Mutational analysis of a minibinder against a histidine-containing phosphotransfer protein

The target was a histidine-containing phosphotransfer protein from Rosales.

Target sequence: MGSNPLRQQVASMRQSLFDEEILDKQFMQMEQLEDVDNPNFAEEVMTLYFRDSTKLIATVEQALEKPPYDVNKLDKSLHQLKGSSASVGANKVWIETNQMRESLKAGDLERTKAQLQQIKLAHETLRGKVEPYFHLLRQVGPPEIAQRPK

Starting binder sequence: MFEKLLKMVLEARNDKEVEDAVQEILREVGDPEIVFLIVEGVINDPSVPKKDKRTLFKSQYFLFIN

All structures and binding outcomes described here are computed predictions, with no affinity measurements behind them.

The first variant was p.Phe57Arg + p.Lys58Tyr + p.Phe64Ser, all in binder helix 4. Phe57 had rested against target Met30, Leu33 and Phe41; Lys58 against Phe41, with a salt bridge to Glu44; and Phe64 against Gly83 and Ser87. The variant was predicted to bind better and became the current lead. Arg57 kept the packing and added hydrogen bonds to target Gln29 and Ser87, Tyr58 extended onto Val45 and Leu48, and Ser64 retained only Gly83. A long side chain with a polar tip probably suited position 57, where a greasy patch has a polar rim.

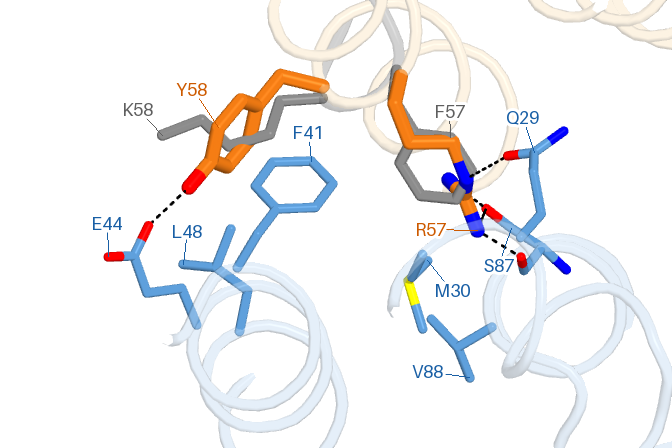
Mutations p.Phe57Arg + p.Lys58Tyr near target Gln29, Phe41 and Glu44, with old side chains gray, new ones orange and target residues blue. Here and below, any dashes link polar atoms that lie close in one sampled model; the text follows the consensus of the predictions, so the two can differ.

In p.Lys50Leu + p.Tyr58Met + p.Gln60Arg, the outgoing Lys50 had hydrogen-bonded to the backbone of target Gln32, Tyr58 had bonded to Glu44, and Gln60 had grazed Gln26 and Ser87. The variant scored level with the current lead and was not kept. Leu50 and Met58 packed without those bonds, while Arg60 gained one to target Gln26, so losses and gains may have cancelled.

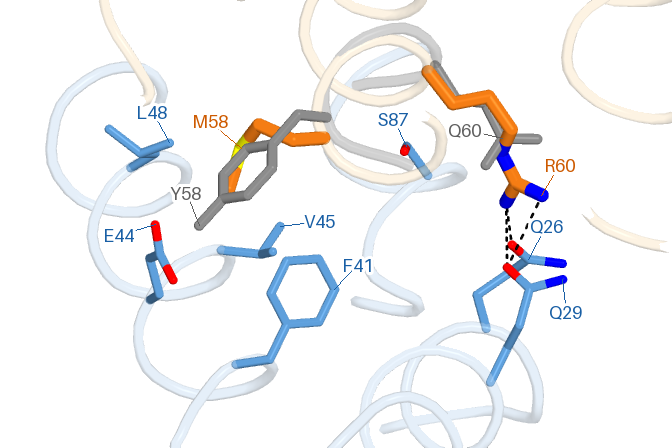
Mutations p.Tyr58Met + p.Gln60Arg near target Gln26, Glu44 and Leu48.

Next came p.Phe36Trp + p.Lys50Ala + p.Arg57Val + p.Tyr61His. Phe36 had touched target Ser87, Lys50 had lain on Leu33 and Asp35, and Arg57 had bonded to Gln29 and Ser87. Tyr61 had sat among target Leu48, Tyr49, Ser84 and Val88, hydrogen-bonding to Asp52. These mutations were predicted to destabilize the complex severely. The pose shifted, Ala50 barely reached the target, Val57 made no hydrogen bonds, and His61 touched only target Leu48 and Asp52. Shortening several interface side chains probably cost more than Trp36 gained on target Gly83.

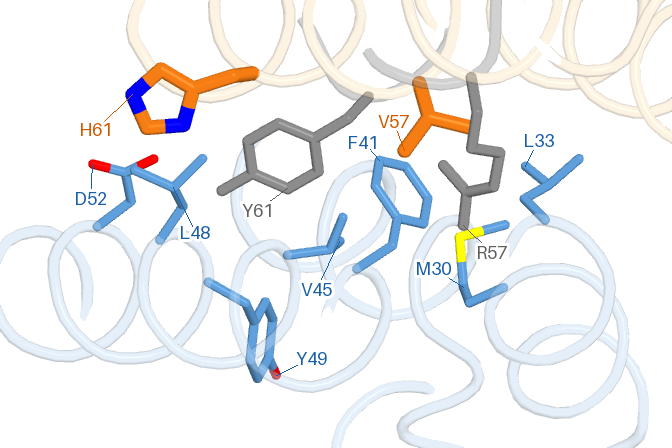
Mutations p.Arg57Val + p.Tyr61His near target Met30, Phe41, Leu48 and Asp52.

The pair p.Tyr61Asp + p.Ser64Thr replaced the same tyrosine and the serine resting on target Gly83. Predicted binding was far weaker. The binder adopted a different pose, in which neither new residue made steady contact. Aspartate was the likelier cause, since it would leave the tyrosine's site unfilled and bring negative charge toward target Asp52.

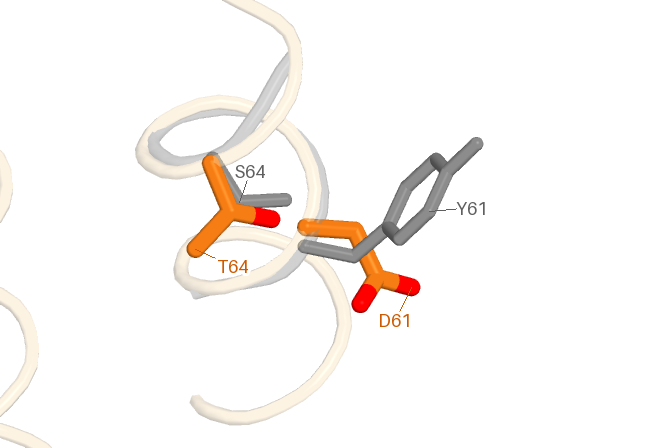
Mutations p.Tyr61Asp + p.Ser64Thr, with the old binder laid onto the new pose and no target residue close enough to draw.

Variant p.Glu40Gln + p.Phe62His + p.Ile65Thr altered a glutamate bonded to target Gln26 and Gln29, a phenylalanine skimming Leu48, and a loop isoleucine touching Asp52 and Gln80. It was expected neither to help nor to hurt, and the current lead stood. Gln40 kept both hydrogen bonds, suggesting that they needed no charge, while His62 and Thr65 made only marginal contact.

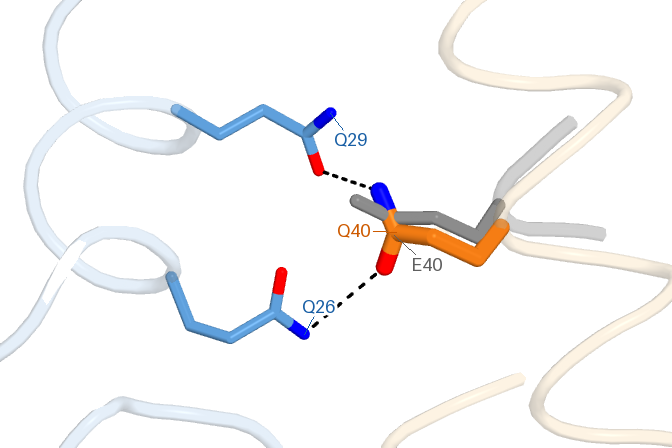
Mutation p.Glu40Gln beside target Gln26 and Gln29.

Before p.Glu33Asp + p.Ser64Phe, binder Glu33 had hardly reached target His79, and Ser64 had touched only Gly83. This variant scored above the current lead and replaced it. Asp33 packed against and hydrogen-bonded to target His79, while the restored Phe64 covered Gln80 and Gly83 and bonded to Gln80 through its backbone. The shorter acid may have fitted the histidine better, and glycine leaves room for a ring, but the two effects were not separated.

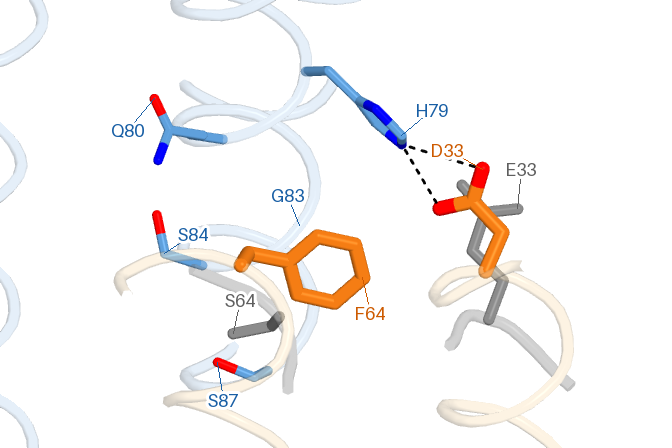
Mutations p.Glu33Asp + p.Ser64Phe near target His79, Gln80 and Gly83.

With p.Glu40Gln + p.Tyr58Lys, the residues exchanged were a glutamate bonded to target Gln26 and a tyrosine spread over Phe41, Val45 and Leu48. The variant was predicted to bind worse. Lys58 formed a salt bridge with target Glu44 but left Val45 and Leu48, Gln40 lost the Gln26 bond, and binder Asp33 came away from target His79. These combined losses may have outweighed the charge pairing.

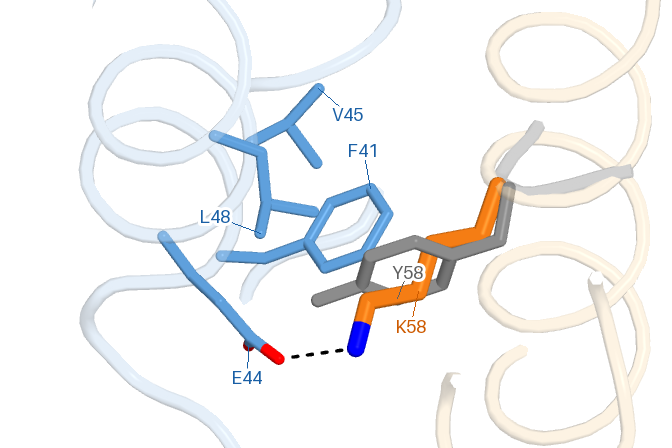
Mutation p.Tyr58Lys near target Phe41, Glu44, Val45 and Leu48.

In p.Thr55Val + p.Arg57Lys + p.Tyr58Lys, that tyrosine changed alongside Thr55, which had no steady contact, and Arg57, then bonded to target Gln26 and Gln29. The result scored below the current lead. Lys57 preserved the arginine's contacts and added a bond to the backbone of target Ser87, Lys58 again traded packing for a salt bridge, and Val55 stayed off the target. The contacts gave no clear cause for the decline.

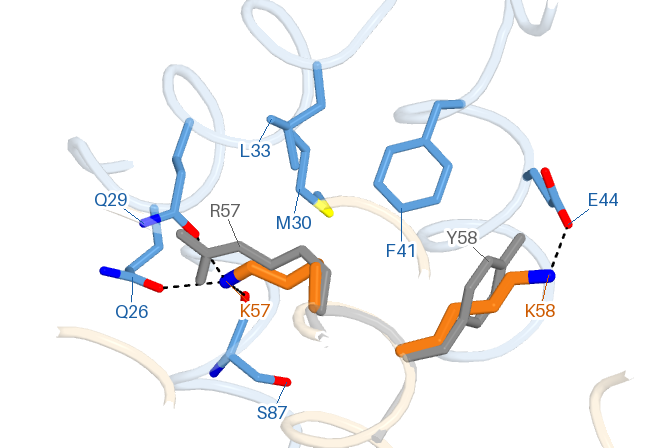
Mutations p.Arg57Lys + p.Tyr58Lys near target Gln26, Gln29, Phe41 and Glu44.

Variant p.Phe36Tyr + p.Asn44Lys concerned binder helix 3, where Phe36 had lain on target Ala86 and Ser87 and Asn44 had brushed Gln29. Predicted binding was about the same, and neither mutation was retained. Tyr36 added hydrogen bonds to target Gln26 and the Ala86 backbone, while Lys44 remained peripheral. Binder Arg57 lost its own bond to Gln26, perhaps offsetting the gain.

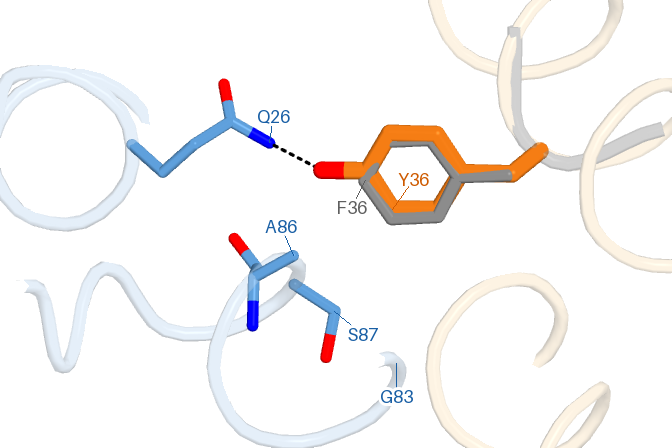
Mutation p.Phe36Tyr near target Gln26, Ala86 and Ser87.

The combination p.Arg54Leu + p.Arg57Lys + p.Phe62Ala + p.Phe64Leu followed. Arg54 had formed a salt bridge with target Asp35 and a hydrogen bond to the Leu33 backbone. Arg57 had bonded to target Gln26 and Gln29, Phe62 had touched Leu48, and Phe64 had covered Gln80 and Gly83. The set was expected to hurt greatly. Leu54 still packed but made neither polar link, Ala62 lost contact, and Leu64 left target Gln80. Because Lys57 kept its bonds, the other mutations were the likelier causes.

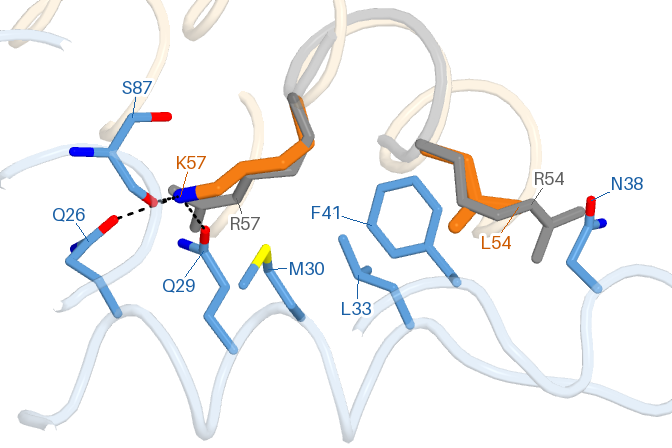
Mutations p.Arg54Leu + p.Arg57Lys near target Gln29, Leu33, Asn38 and Phe41.

The pair p.Glu40Asp + p.Tyr58Val shortened the glutamate bonded to target Gln26 and the tyrosine spanning Phe41, Val45 and Leu48. It scored on a par with the current lead, which was kept. Asp40 lost the hydrogen bond and Val58 touched only target Phe41, suggesting that neither the bond nor the broad packing was essential.

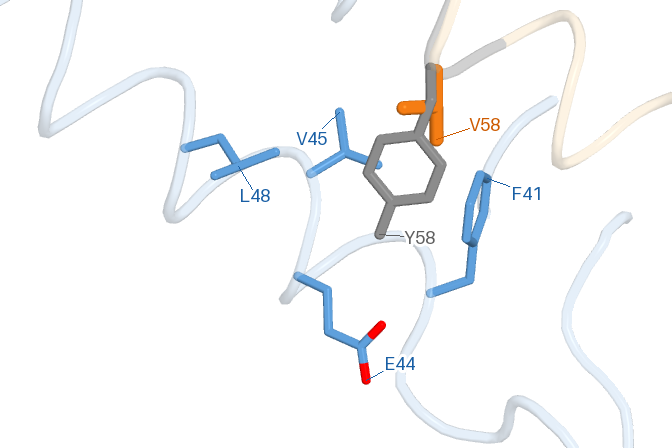
Mutation p.Tyr58Val near target Phe41, Glu44, Val45 and Leu48.

In p.Asn44Asp + p.Phe64Tyr, the original residues had grazed target Gln29 and covered Gln80 and Gly83, respectively. Predicted stability was essentially unchanged, and the variant was set aside. Asp44 gained a hydrogen bond to target Gln29 and Tyr64 also reached His79. Such contacts may have done little more than replace interactions with water.

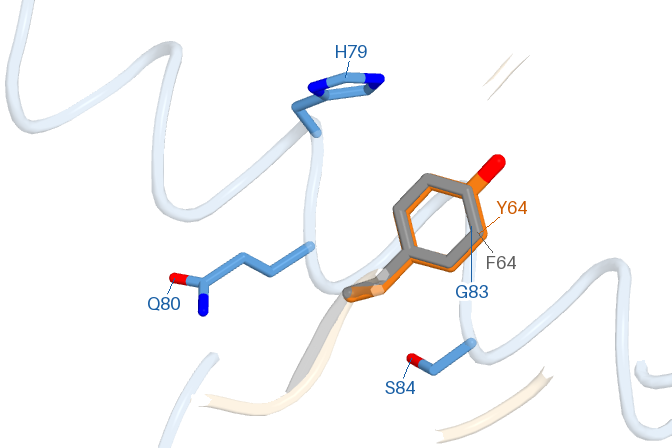
Mutation p.Phe64Tyr near target His79, Gln80 and Gly83.

Variant p.Asp52Ser + p.Arg57Lys + p.Tyr58Lys + p.Ile65Val revisited the arginine bonded to target Gln26 and Gln29 and the tyrosine over Phe41, Val45 and Leu48. Binder Asp52 had no steady contact, and Ile65 had touched target Asp52 and Ser84. The variant was predicted to bind more tightly and became the current lead. Lys57 added a bond to the backbone of target Ser87, Lys58 paired with Glu44, and binder Gln60 gained a bond to Ser87. Ser52 stayed off the target, and Val65 kept only target Asp52. The same lysines had scored poorly alongside p.Thr55Val, so the accompanying mutations evidently mattered. Removing an acid may have favored this acidic target surface, although the contacts did not establish that.

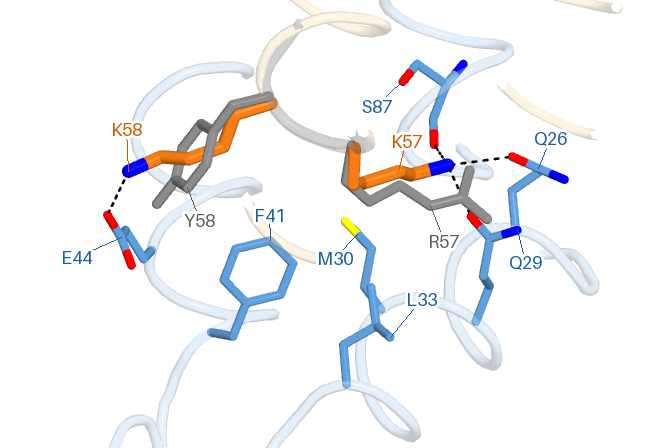
Mutations p.Arg57Lys + p.Tyr58Lys near target Gln26, Gln29, Glu44 and Ser87.

For p.Asp33Glu + p.Lys50Arg + p.Gln60Glu + p.Phe64Trp, the outgoing residues had bonded to target His79, Gln32, Ser87 and Gln80, respectively. The variant was predicted to bind about equally well and was not adopted. Glu33 added a salt bridge to target Lys82, Arg50 left Gln32 for Pro149 and Lys150, Glu60 kept its bond, and Trp64 spread across more of the target. The contacts did not explain why these additions brought no gain.

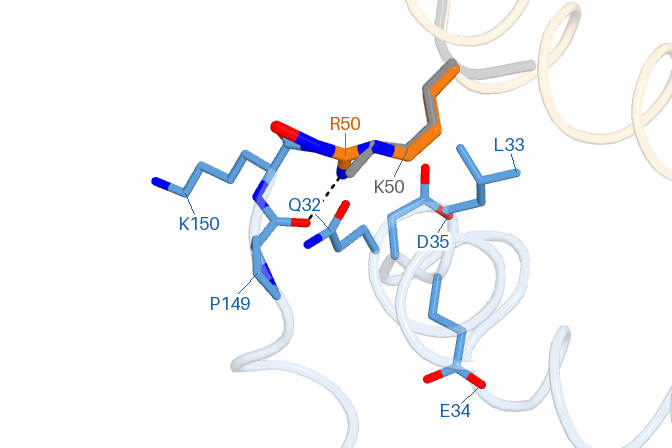
Mutation p.Lys50Arg near target Gln32, Asp35, Pro149 and Lys150.

Variant p.Glu40His + p.Arg54Leu + p.Tyr61Thr replaced the binder's partners for target Gln26 and Gln29, for Asp35, and for the site around Tyr49 and Asp52. It was predicted to bind more weakly. His40 made no hydrogen bonds and Leu54 no salt bridge. Thr61 bonded to target Ser87 but abandoned Leu48, Tyr49, Asp52 and Val88, probably because it was too short to span them.

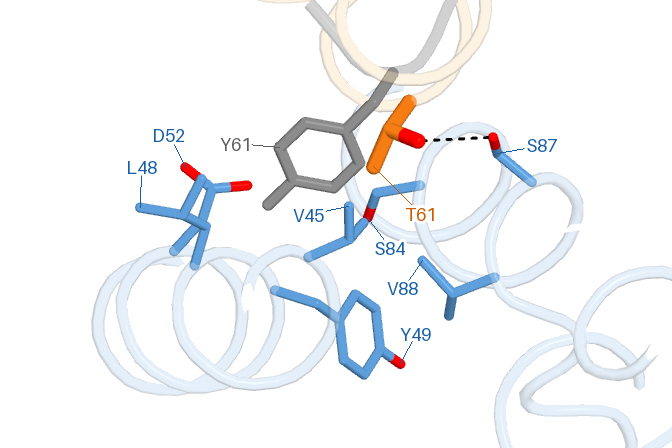
Mutation p.Tyr61Thr near target Leu48, Tyr49, Asp52 and Ser87.

In p.Lys53Tyr + p.Arg54Tyr + p.Lys57Met + p.Tyr61Asp, the old residues had, respectively, rested on target Leu33, paired with Asp35, bonded to Gln26 and Gln29, and filled the site beside Asp52. The variant scored far below the current lead. No reliable binding arrangement emerged, so new contacts could not be assigned. Removing three positive charges and placing an acid at position 61 plausibly disfavored the acidic target surface.

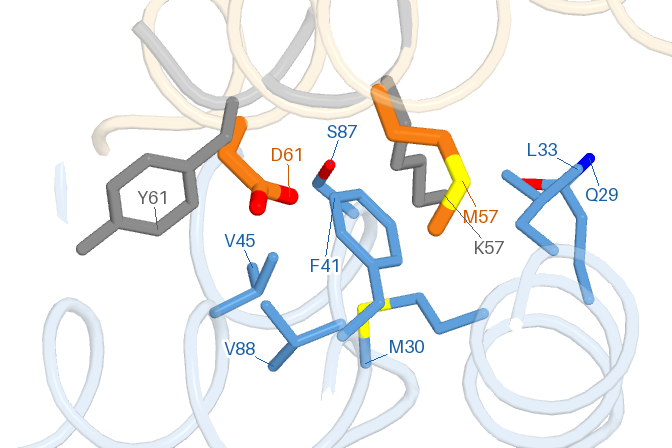
Mutations p.Lys57Met + p.Tyr61Asp, laid onto the earlier design's pose, near target Met30, Phe41 and Val88.

The best design overall therefore differed from the start by p.Glu33Asp + p.Asp52Ser + p.Phe57Lys + p.Ile65Val, with Lys58 and Phe64 restored along the way. It scored far above the starting binder, and its interface was predicted with confidence.

Final binder sequence: MFEKLLKMVLEARNDKEVEDAVQEILREVGDPDIVFLIVEGVINDPSVPKKSKRTLKKSQYFLFVN

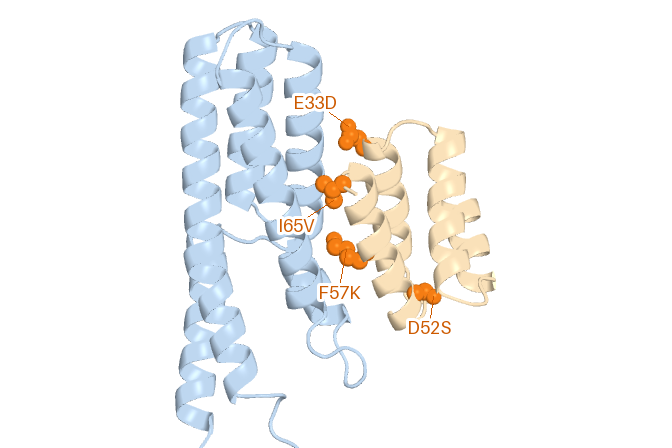
The final complex, with the target pale blue, the binder pale orange and side chains differing from the start as orange spheres.

The predictions favored an interface carried by binder helix 4, although no mutation was tested alone. Tyrosine was preferred at position 61, packing among target Leu48, Tyr49, Ser84 and Val88 and bonding to Asp52. Arginine at 54 served target Asp35 and the Leu33 backbone, while lysine or arginine at 57 crossed Met30 and Phe41 to reach Gln26 and Gln29. An aromatic ring suited position 64, over target Gln80 and Gly83. From helix 3, an acid at 33 met target His79, and a ring at 36 covered Ala86 and Ser87. Positions 40, 44, 58 and 60 were more permissive, and extra contacts there did not reliably help. The predictions argued against replacing Tyr61, especially with aspartate, and against exchanging the basic residues at 54 and 57 for side chains that offer mainly packing.